User: How can a nanobody grip a patch where exposed hydrophobic side chains lie beside positively charged arginines? The target is a plasmid stabilization system protein from Rhodobacterales.

Target: MKVIITQTAEDSLEEIYRYKCEYSVAHADDFLSNIYAFTTDNLSVFPRLGRVYNPERGLFRLIYAKAFNIYYTIREQEVFVLFIIDGSISLNQELADPKVPLPEF

Starting nanobody: QVQLVESGGGMVQPGGSLRLSCAASGFTVGNSDMHWVRRAPGKGPEWVSTIYGDGGSTYYADSVKGRFTISRDNAKNTLYLQMNSLKPEDTALYYCAKISYDSDDGGTVKAYWGQGTQVTVSS

The two are predicted to dock like this:
């Protein structure tokens, strides 16, 4: 199944990358490479690996490295990764709130 | 050790039916998320169906929806795929899979696959 990393997912991942660079660029680079491979390699074969997070919005959540929440949806036989959020420092409640819009894809 | 053994494949004509089985050992099928994946000749793996251990909810690829049914028998520790209305494009090596996922270990994923069972649909 094709996996599409949306611009909002890229933007959210860039935020994580930037703060990790404040401590170690080498670790930030490794993290970025690893989470991309983890997301695309696994969701392309196992799109239902993540658990239903918000059924009304069609959202799934897959957890990477204990704290990083990968939010995605499945539409028209494709996986759309919408956000990647550090759950250790960010609240996941925004994506459960029906008033918060999902990105267009 | 986790082991998965697929069976029930064979040659059928278009419109035919087959029931695939996946005998599991080393873990409890009813407590695990289980998957069917197929690999057509010259192609990469294609997801077919999933049954979640928690609640037993089932999901299907659009290409098989309405024709295939995933199920399990927890007493026999066995996963099933009932395939009806088979088409030539369903010809593939079919695998059952269990995925061990540890979010604490940097997101390490280990896929356990059987040897696969061949399904051939020819007109």
């Amino acid at each position: 199944m094709k996996v599409i990393i949306t611009q909002t997912a890229e933007d959210s991942l860039e935020e994580i990358y930037r703060y990790k660079c404040e401590y170690s660029v080498a670790h930030a680079d490794d993290f970025l490479s690893n989470i991309y491979a983890f997301t695309t390699d696994n969701l392309s074969v196992f799109p239902r690996l993540g658990r239903v997070y918000n059924p009304e919005r069609g959202l799934f959540r897959l957890i990477y490295a204990k704290a990083f929440n990968i939010y995605y949806t499945i539409r028209e036989q494709e996986v759309f990764v919408l956000f990647i959020i550090d759950g250790s420092i960010s609240l996941n409640q925004e994506l459960a709130d029906p008033k918060v819009p999902l990105p267009e894809f | 050790q986790v082991q998965l053994v697929e069976s029930g494949g064979g040659m059928v004509q278009p419109g035919g039916s087959l029931r695939l089985s996946c005998a599991a050992s080393g873990f409890t099928v009813g407590n695990s998320d289980m998957h069917w994946v197929r690999r057509a000749p010259g192609k990469g793996p294609e997801w077919v169906s999933t049954i979640y251990g928690d609640g037993g909810s089932t999901y299907y690829a659009d290409s098989v929806k309405g024709r295939f049914t995933i199920s399990r028998d927890n007493a026999k520790n066995t996963l099933y795929l009932q395939m009806n209305s088979l088409k030539p494009e369903d010809t593939a090596l079919y695998y059952c899979a269990k995925i061990s996922y540890d979010s604490d270990d940097g997101g390490t994923v280990k896929a356990y696959w059987g040897q696969g069972t061949q399904v051939t649909v020819s007109s």

Model: It has to cover the nonpolar surface while giving nearby charges and backbone groups polar partners. All structures and binding changes here are computed predictions, not observations. Numbering runs sequentially along each chain, not by an antibody scheme.

Initially, binder His35, Val37, Ala97, Ile99 and Trp113 surround target Phe46. Binder Trp47, Thr50, Tyr52 and Tyr59 meet target Arg48, and binder Asp33 forms a salt bridge with target Arg51.

User: What do p.Tyr101Phe and p.Val109Phe do in the binder's CDR3?

Model: Predicted affinity falls. In the parent, the best design so far, Tyr101 touches target Phe38, Leu62 and Ile63 and hydrogen-bonds to the Ile63 backbone, while binder Val109 meets target Phe38 and Asn42. The variant cannot be placed reliably, so the lost hydroxyl and the added bulk both remain possible causes.

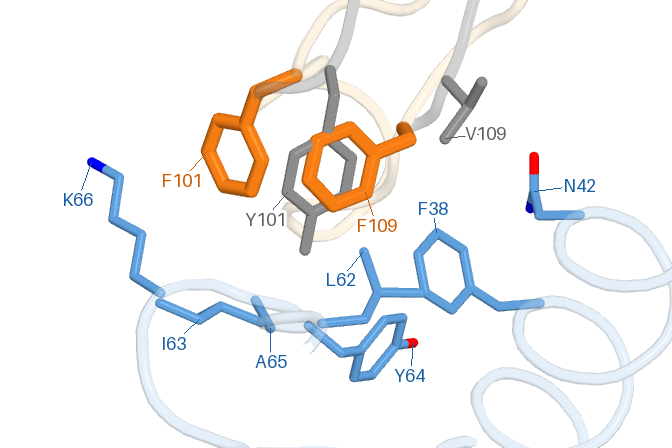
Edits p.Tyr101Phe and p.Val109Phe, with old side chains gray, new ones orange, and target residues including Phe38, Asn42 and Ile63 blue. Only one of the repeated predictions is pictured each time, with dashes for its possible hydrogen bonds; some don't hold up in repeat predictions, and the text doesn't count them.

User: And p.Tyr101Asn with p.Gly107Asp, in the same loop?

Model: Predicted binding is essentially unchanged, so the parent stays. Binder Asn101 loses the tyrosine's contacts, but Asp107 now rests against target Tyr64. Binder Asp104 and Gly106 also gain backbone hydrogen bonds with target Lys66 and Ala65, respectively, which may offset the loss.

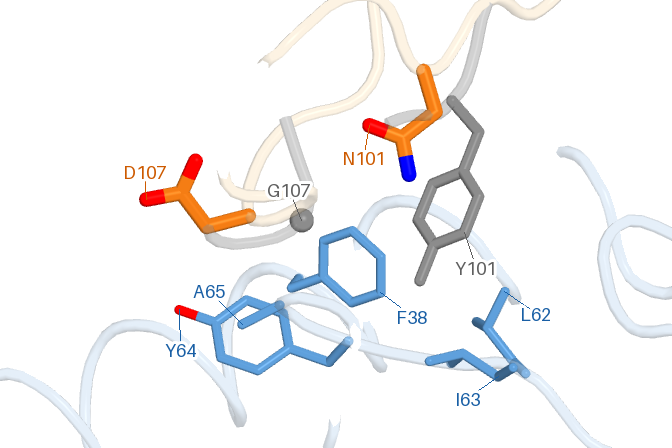
Edits p.Tyr101Asn and p.Gly107Asp with target Phe38, Leu62, Ile63 and Tyr64.

User: What about p.Ser103Arg, also in CDR3?

Model: It ranks about level and is not kept. The serine grazes target Ala65 and Lys66, and the arginine only grazes Ile63 and Lys66, apparently finding no partner for its charge. Binder Tyr101 also loses contact with target Phe38.

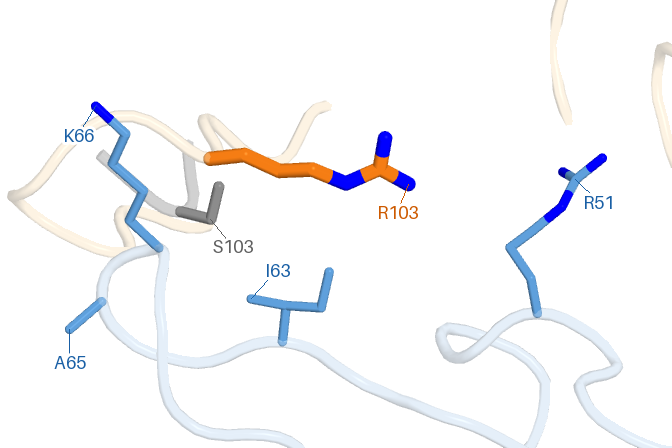
Edit p.Ser103Arg with target Ile63, Ala65 and Lys66.

User: How does p.Tyr52Phe fare in CDR2?

Model: Predicted affinity falls sharply. The parent's Tyr52 lies against target Arg48 and hydrogen-bonds to the backbone of Arg48 and Gly50. Phenylalanine lacks the hydroxyl for those bonds, a likely explanation, although the variant has no dependable pose to confirm it.

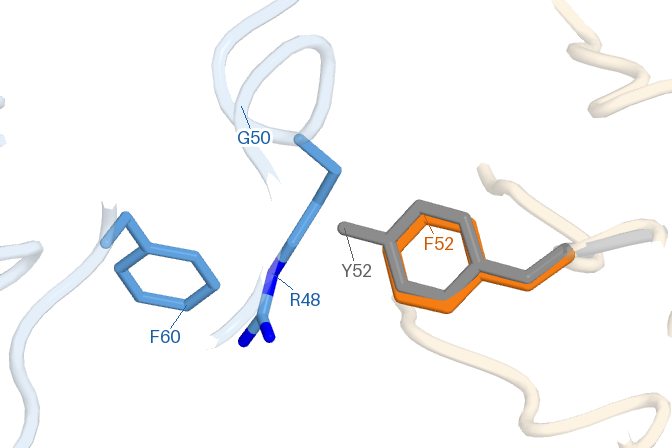
Edit p.Tyr52Phe, overlaid on the parent's pose, with target Arg48, Gly50 and Phe60.

User: What happens with p.Ile99Val and p.Asp104Tyr in CDR3?

Model: This variant ranks higher and becomes the parent. Binder Val99, one carbon smaller, still touches target Phe46 and Leu49. Binder Tyr104 has no stable contact, whereas the aspartate brushes target Lys66. Elsewhere, binder Ala111 gains contact with target Phe46, and binder Tyr101 leaves target Phe38. The loop may settle better around Phe46, but neither edit can be credited alone.

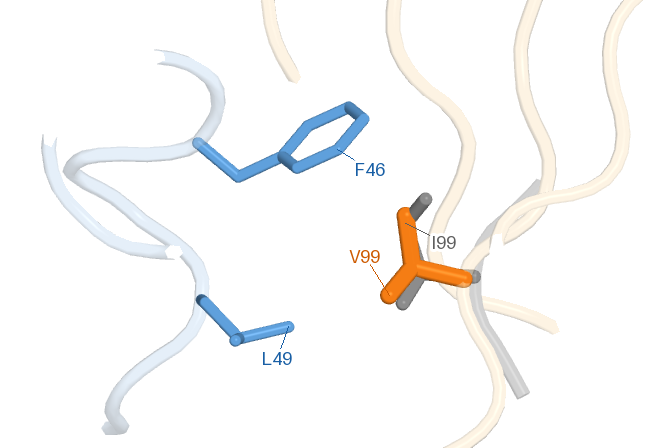
Edit p.Ile99Val with target Phe46 and Leu49.

User: And p.Tyr59Trp in CDR2 with p.Ser103Asp in CDR3?

Model: The pair comes out behind in the prediction. Either ring at binder position 59 rests on target Arg48. Binder Asp103 contacts target Ile63, whereas the serine only skims Lys66. A carboxylate against a hydrophobic side chain could be costly, but so could the larger ring.

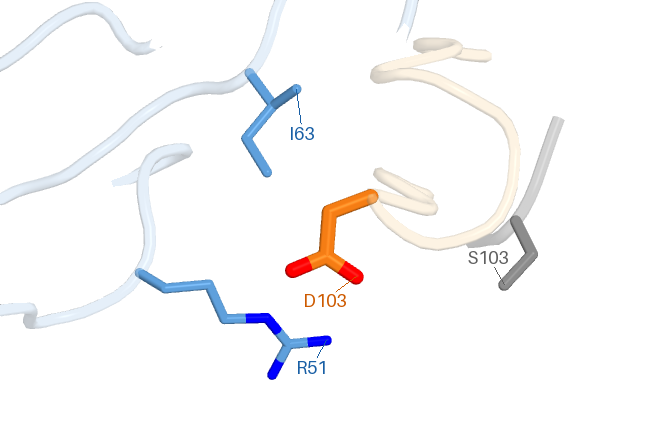
Edit p.Ser103Asp, with the parent overlaid on the new pose, beside target Arg51 and Ile63.

User: What does p.Thr50Val do in CDR2?

Model: Predicted binding is improved, and the edit carries forward. Valine replaces threonine's hydroxyl with a methyl group while keeping its branched shape. Contact with target Arg48 actually becomes lighter, so the contacts do not explain the gain. One possibility is that it avoids burying a poorly satisfied hydroxyl.

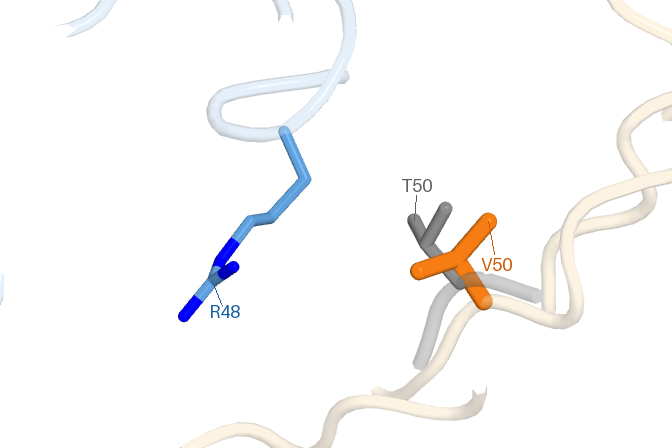
Edit p.Thr50Val with target Arg48.

User: How about p.Ser100Asp, p.Ser103Pro and p.Gly106Asp together in CDR3?

Model: Predicted affinity rises, and all three enter the parent. Binder Pro103 sits against target Ile63, which the serine scarcely reaches. Binder position 100 still lacks a lasting contact, and 106 still grazes target Tyr64 and Ala65. Proline may steady the loop, and the aspartates may suit a positively charged site, but their contributions cannot be separated.

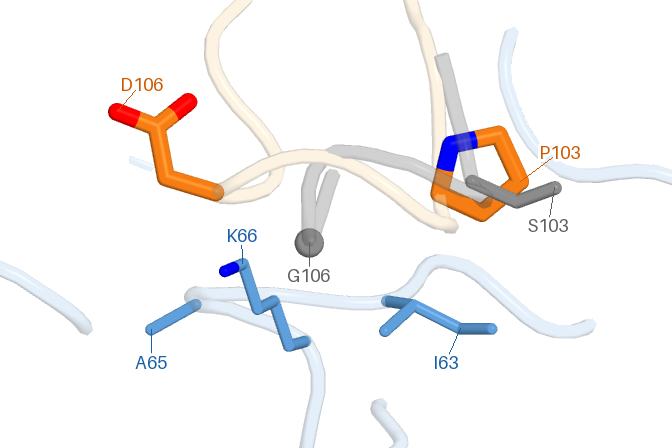
Edits p.Ser103Pro and p.Gly106Asp with target Ile63, Ala65 and Lys66.

User: What follows from p.Tyr104Thr and p.Asp105Met, just along the loop?

Model: The prediction hardly moves, and neither edit is kept. Both positions only brush target Lys66 before and after, which may be why such different side chains are tolerated.

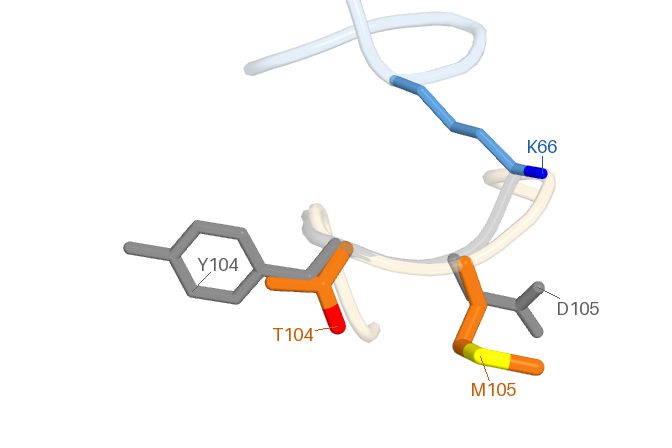
Edits p.Tyr104Thr and p.Asp105Met with target Lys66.

User: And p.Tyr52Trp with p.Tyr59Asn in CDR2?

Model: This variant ranks far lower. In the current parent, Tyr52 hydrogen-bonds to the target's Arg48 backbone and leans on Arg51. Tryptophan retains only the Arg51 contact. Binder Asn59 trades ring packing on target Arg48 for a hydrogen bond. Losing the backbone bond fits the phenylalanine result at binder position 52, though either edit could contribute.

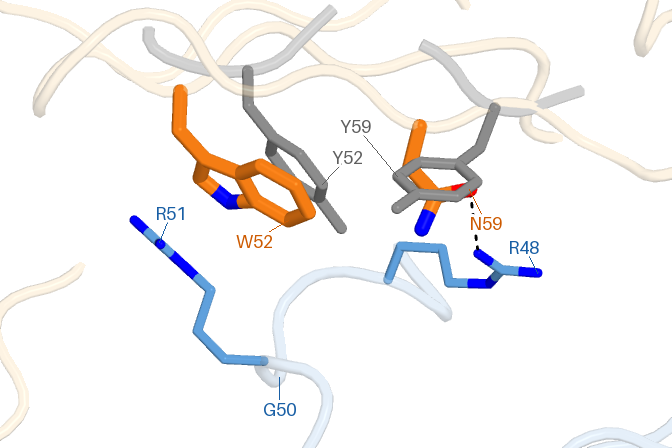
Edits p.Tyr52Trp and p.Tyr59Asn with target Arg48, Gly50 and Arg51.

User: What about p.Ala97Tyr, at the base of CDR3?

Model: It is expected to hurt. Tyrosine touches target Phe46 as alanine does, and binder Val37 gains contact with target Val45. However, the binder's framework Trp113 loses both Val45 and Phe46, suggesting that the large ring crowds out a useful neighbour.

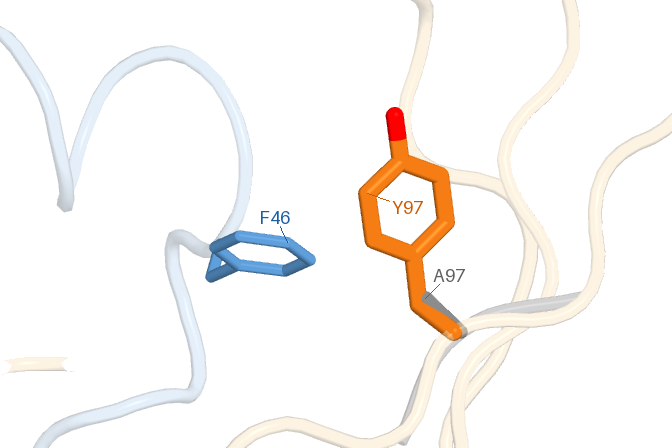
Edit p.Ala97Tyr with target Phe46.

User: How does p.Tyr101Phe do on its own?

Model: Predicted binding is about the same, so the tyrosine stays. Phenylalanine gives up the bond to the target's Ile63 backbone, keeps Leu49 and Leu62, and adds Phe38. Binder Tyr104 also gains contact with target Ile63. Extra packing plausibly compensates for the bond. This casts suspicion on p.Val109Phe in the earlier pair, although the parent differs.

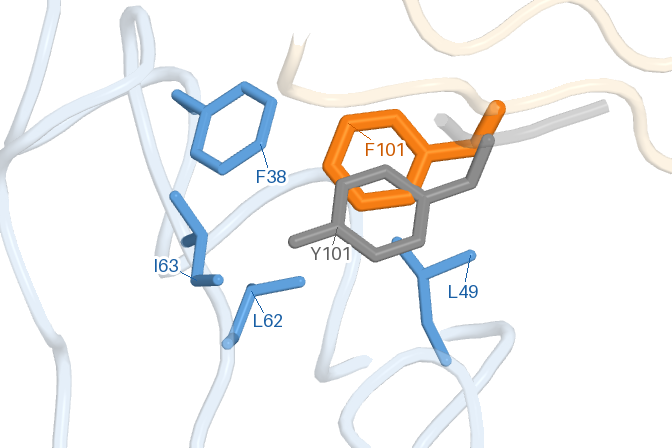
Edit p.Tyr101Phe with target Phe38, Leu49, Leu62 and Ile63.

User: And p.Tyr52His in CDR2?

Model: Predicted binding is reduced. Histidine only skims target Arg48 and Arg51, losing the tyrosine's backbone bond and packing. It can form hydrogen bonds, but is probably too short to reach the same partner.

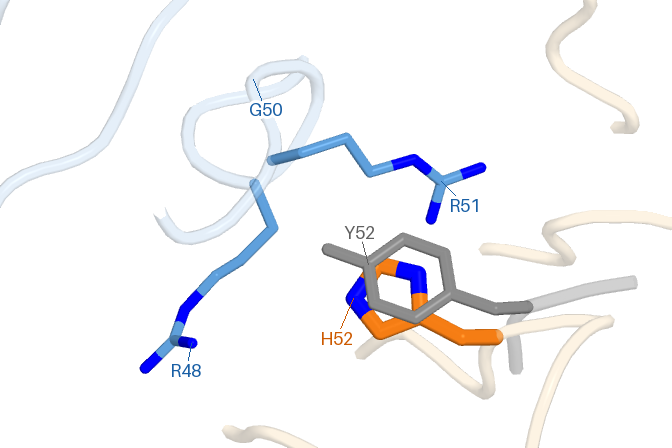
Edit p.Tyr52His with target Arg48, Gly50 and Arg51.

User: What does p.Asp105Glu change in CDR3?

Model: It ranks alongside the parent and is not adopted. A glancing contact with target Lys66 becomes a backbone hydrogen bond. Such a bond may be worth little if water competes for it.

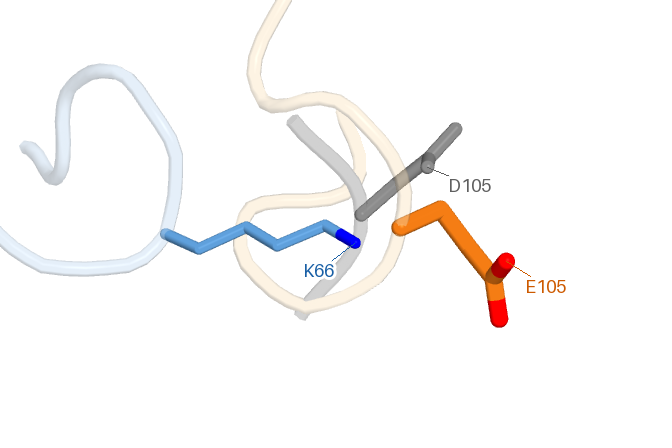
Edit p.Asp105Glu with target Lys66.

User: How about p.Asp33Met in CDR1 with p.Val50Glu in CDR2?

Model: Predicted affinity falls steeply. Binder Met33 loses the salt bridge to target Arg51 and merely grazes Arg48 and Leu49. Binder Glu50 contacts target Arg48 more than valine does, yet forms no salt bridge, and binder Tyr52 comes away from target Arg51. The missing ion pair and a partly buried carboxylate could both be responsible.

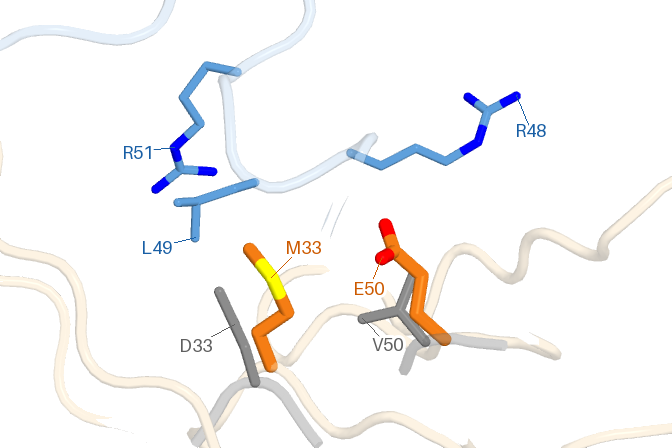
Edits p.Asp33Met and p.Val50Glu with target Arg48, Leu49 and Arg51.

User: And p.Val50Leu in CDR2 with p.Ala97Leu and p.Tyr101His in CDR3?

Model: Together they come out far behind in the prediction. Binder Leu50, like valine, hardly reaches target Arg48. Binder His101 preserves the tyrosine's contacts and adds target Phe38. Binder Leu97 still meets target Phe46, but binder Trp113 again loses Val45 and Phe46. That echoes p.Ala97Tyr and suggests crowding, without clearing the other edits.

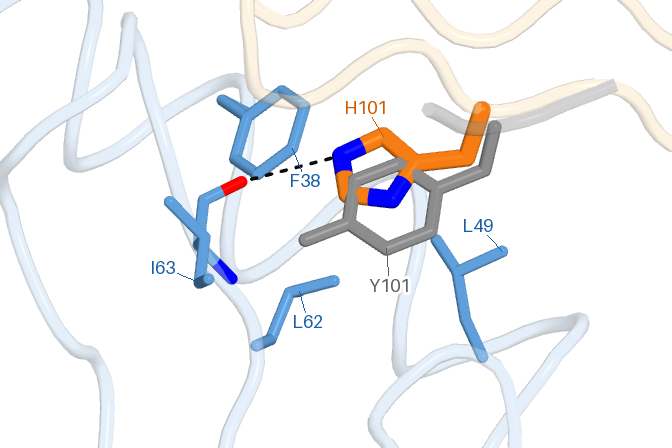
Edit p.Tyr101His with target Phe38, Leu49, Leu62 and Ile63.

User: Which design ranks highest overall?

Model: The one carrying p.Thr50Val, p.Ile99Val, p.Ser100Asp, p.Ser103Pro, p.Asp104Tyr and p.Gly106Asp. Its predicted binding is far better than the starting design's, with moderate confidence in the modelled interface.

Final sequence: QVQLVESGGGMVQPGGSLRLSCAASGFTVGNSDMHWVRRAPGKGPEWVSVIYGDGGSTYYADSVKGRFTISRDNAKNTLYLQMNSLKPEDTALYYCAKVDYDPYDDGTVKAYWGQGTQVTVSS

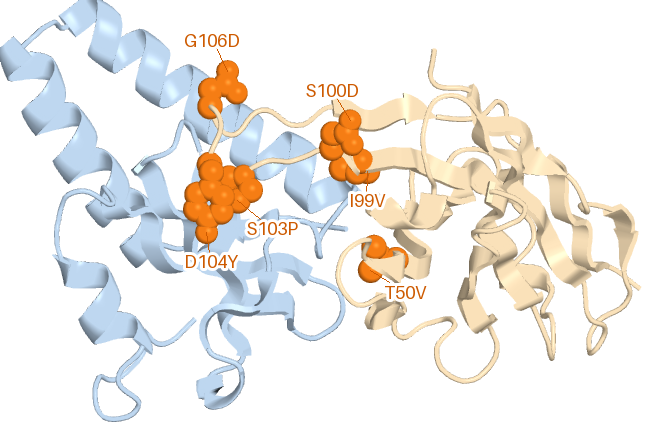
The final complex, with the target pale blue, the binder pale orange and the changed side chains as orange spheres.

User: What does this target want from a binder?

Model: The predictions favor a close fit around target Phe46, supplied by binder His35, Ala97, Val99, Ala111 and Trp113. Position 97 appears best kept small.

Around target Arg48 and Arg51, they favor the binder's acidic Asp33, aromatic Trp47 and Tyr59, compact nonpolar Val50, and especially Tyr52, whose hydroxyl reaches the target backbone.

In CDR3, a ring at 101 covers target Leu49 and Leu62, with its hydroxyl apparently optional. Binder Pro103 meets target Ile63, binder Val109 meets target Phe38, Asn42 and Leu49, and binder positions 104 and 105 tolerate variety.

The predictions argue against replacing binder Tyr52 or enlarging Ala97. Less certainly, since these edits appear only in combinations, they also disfavor removing the charge at 33 or adding bulk at 50, 59 or 109.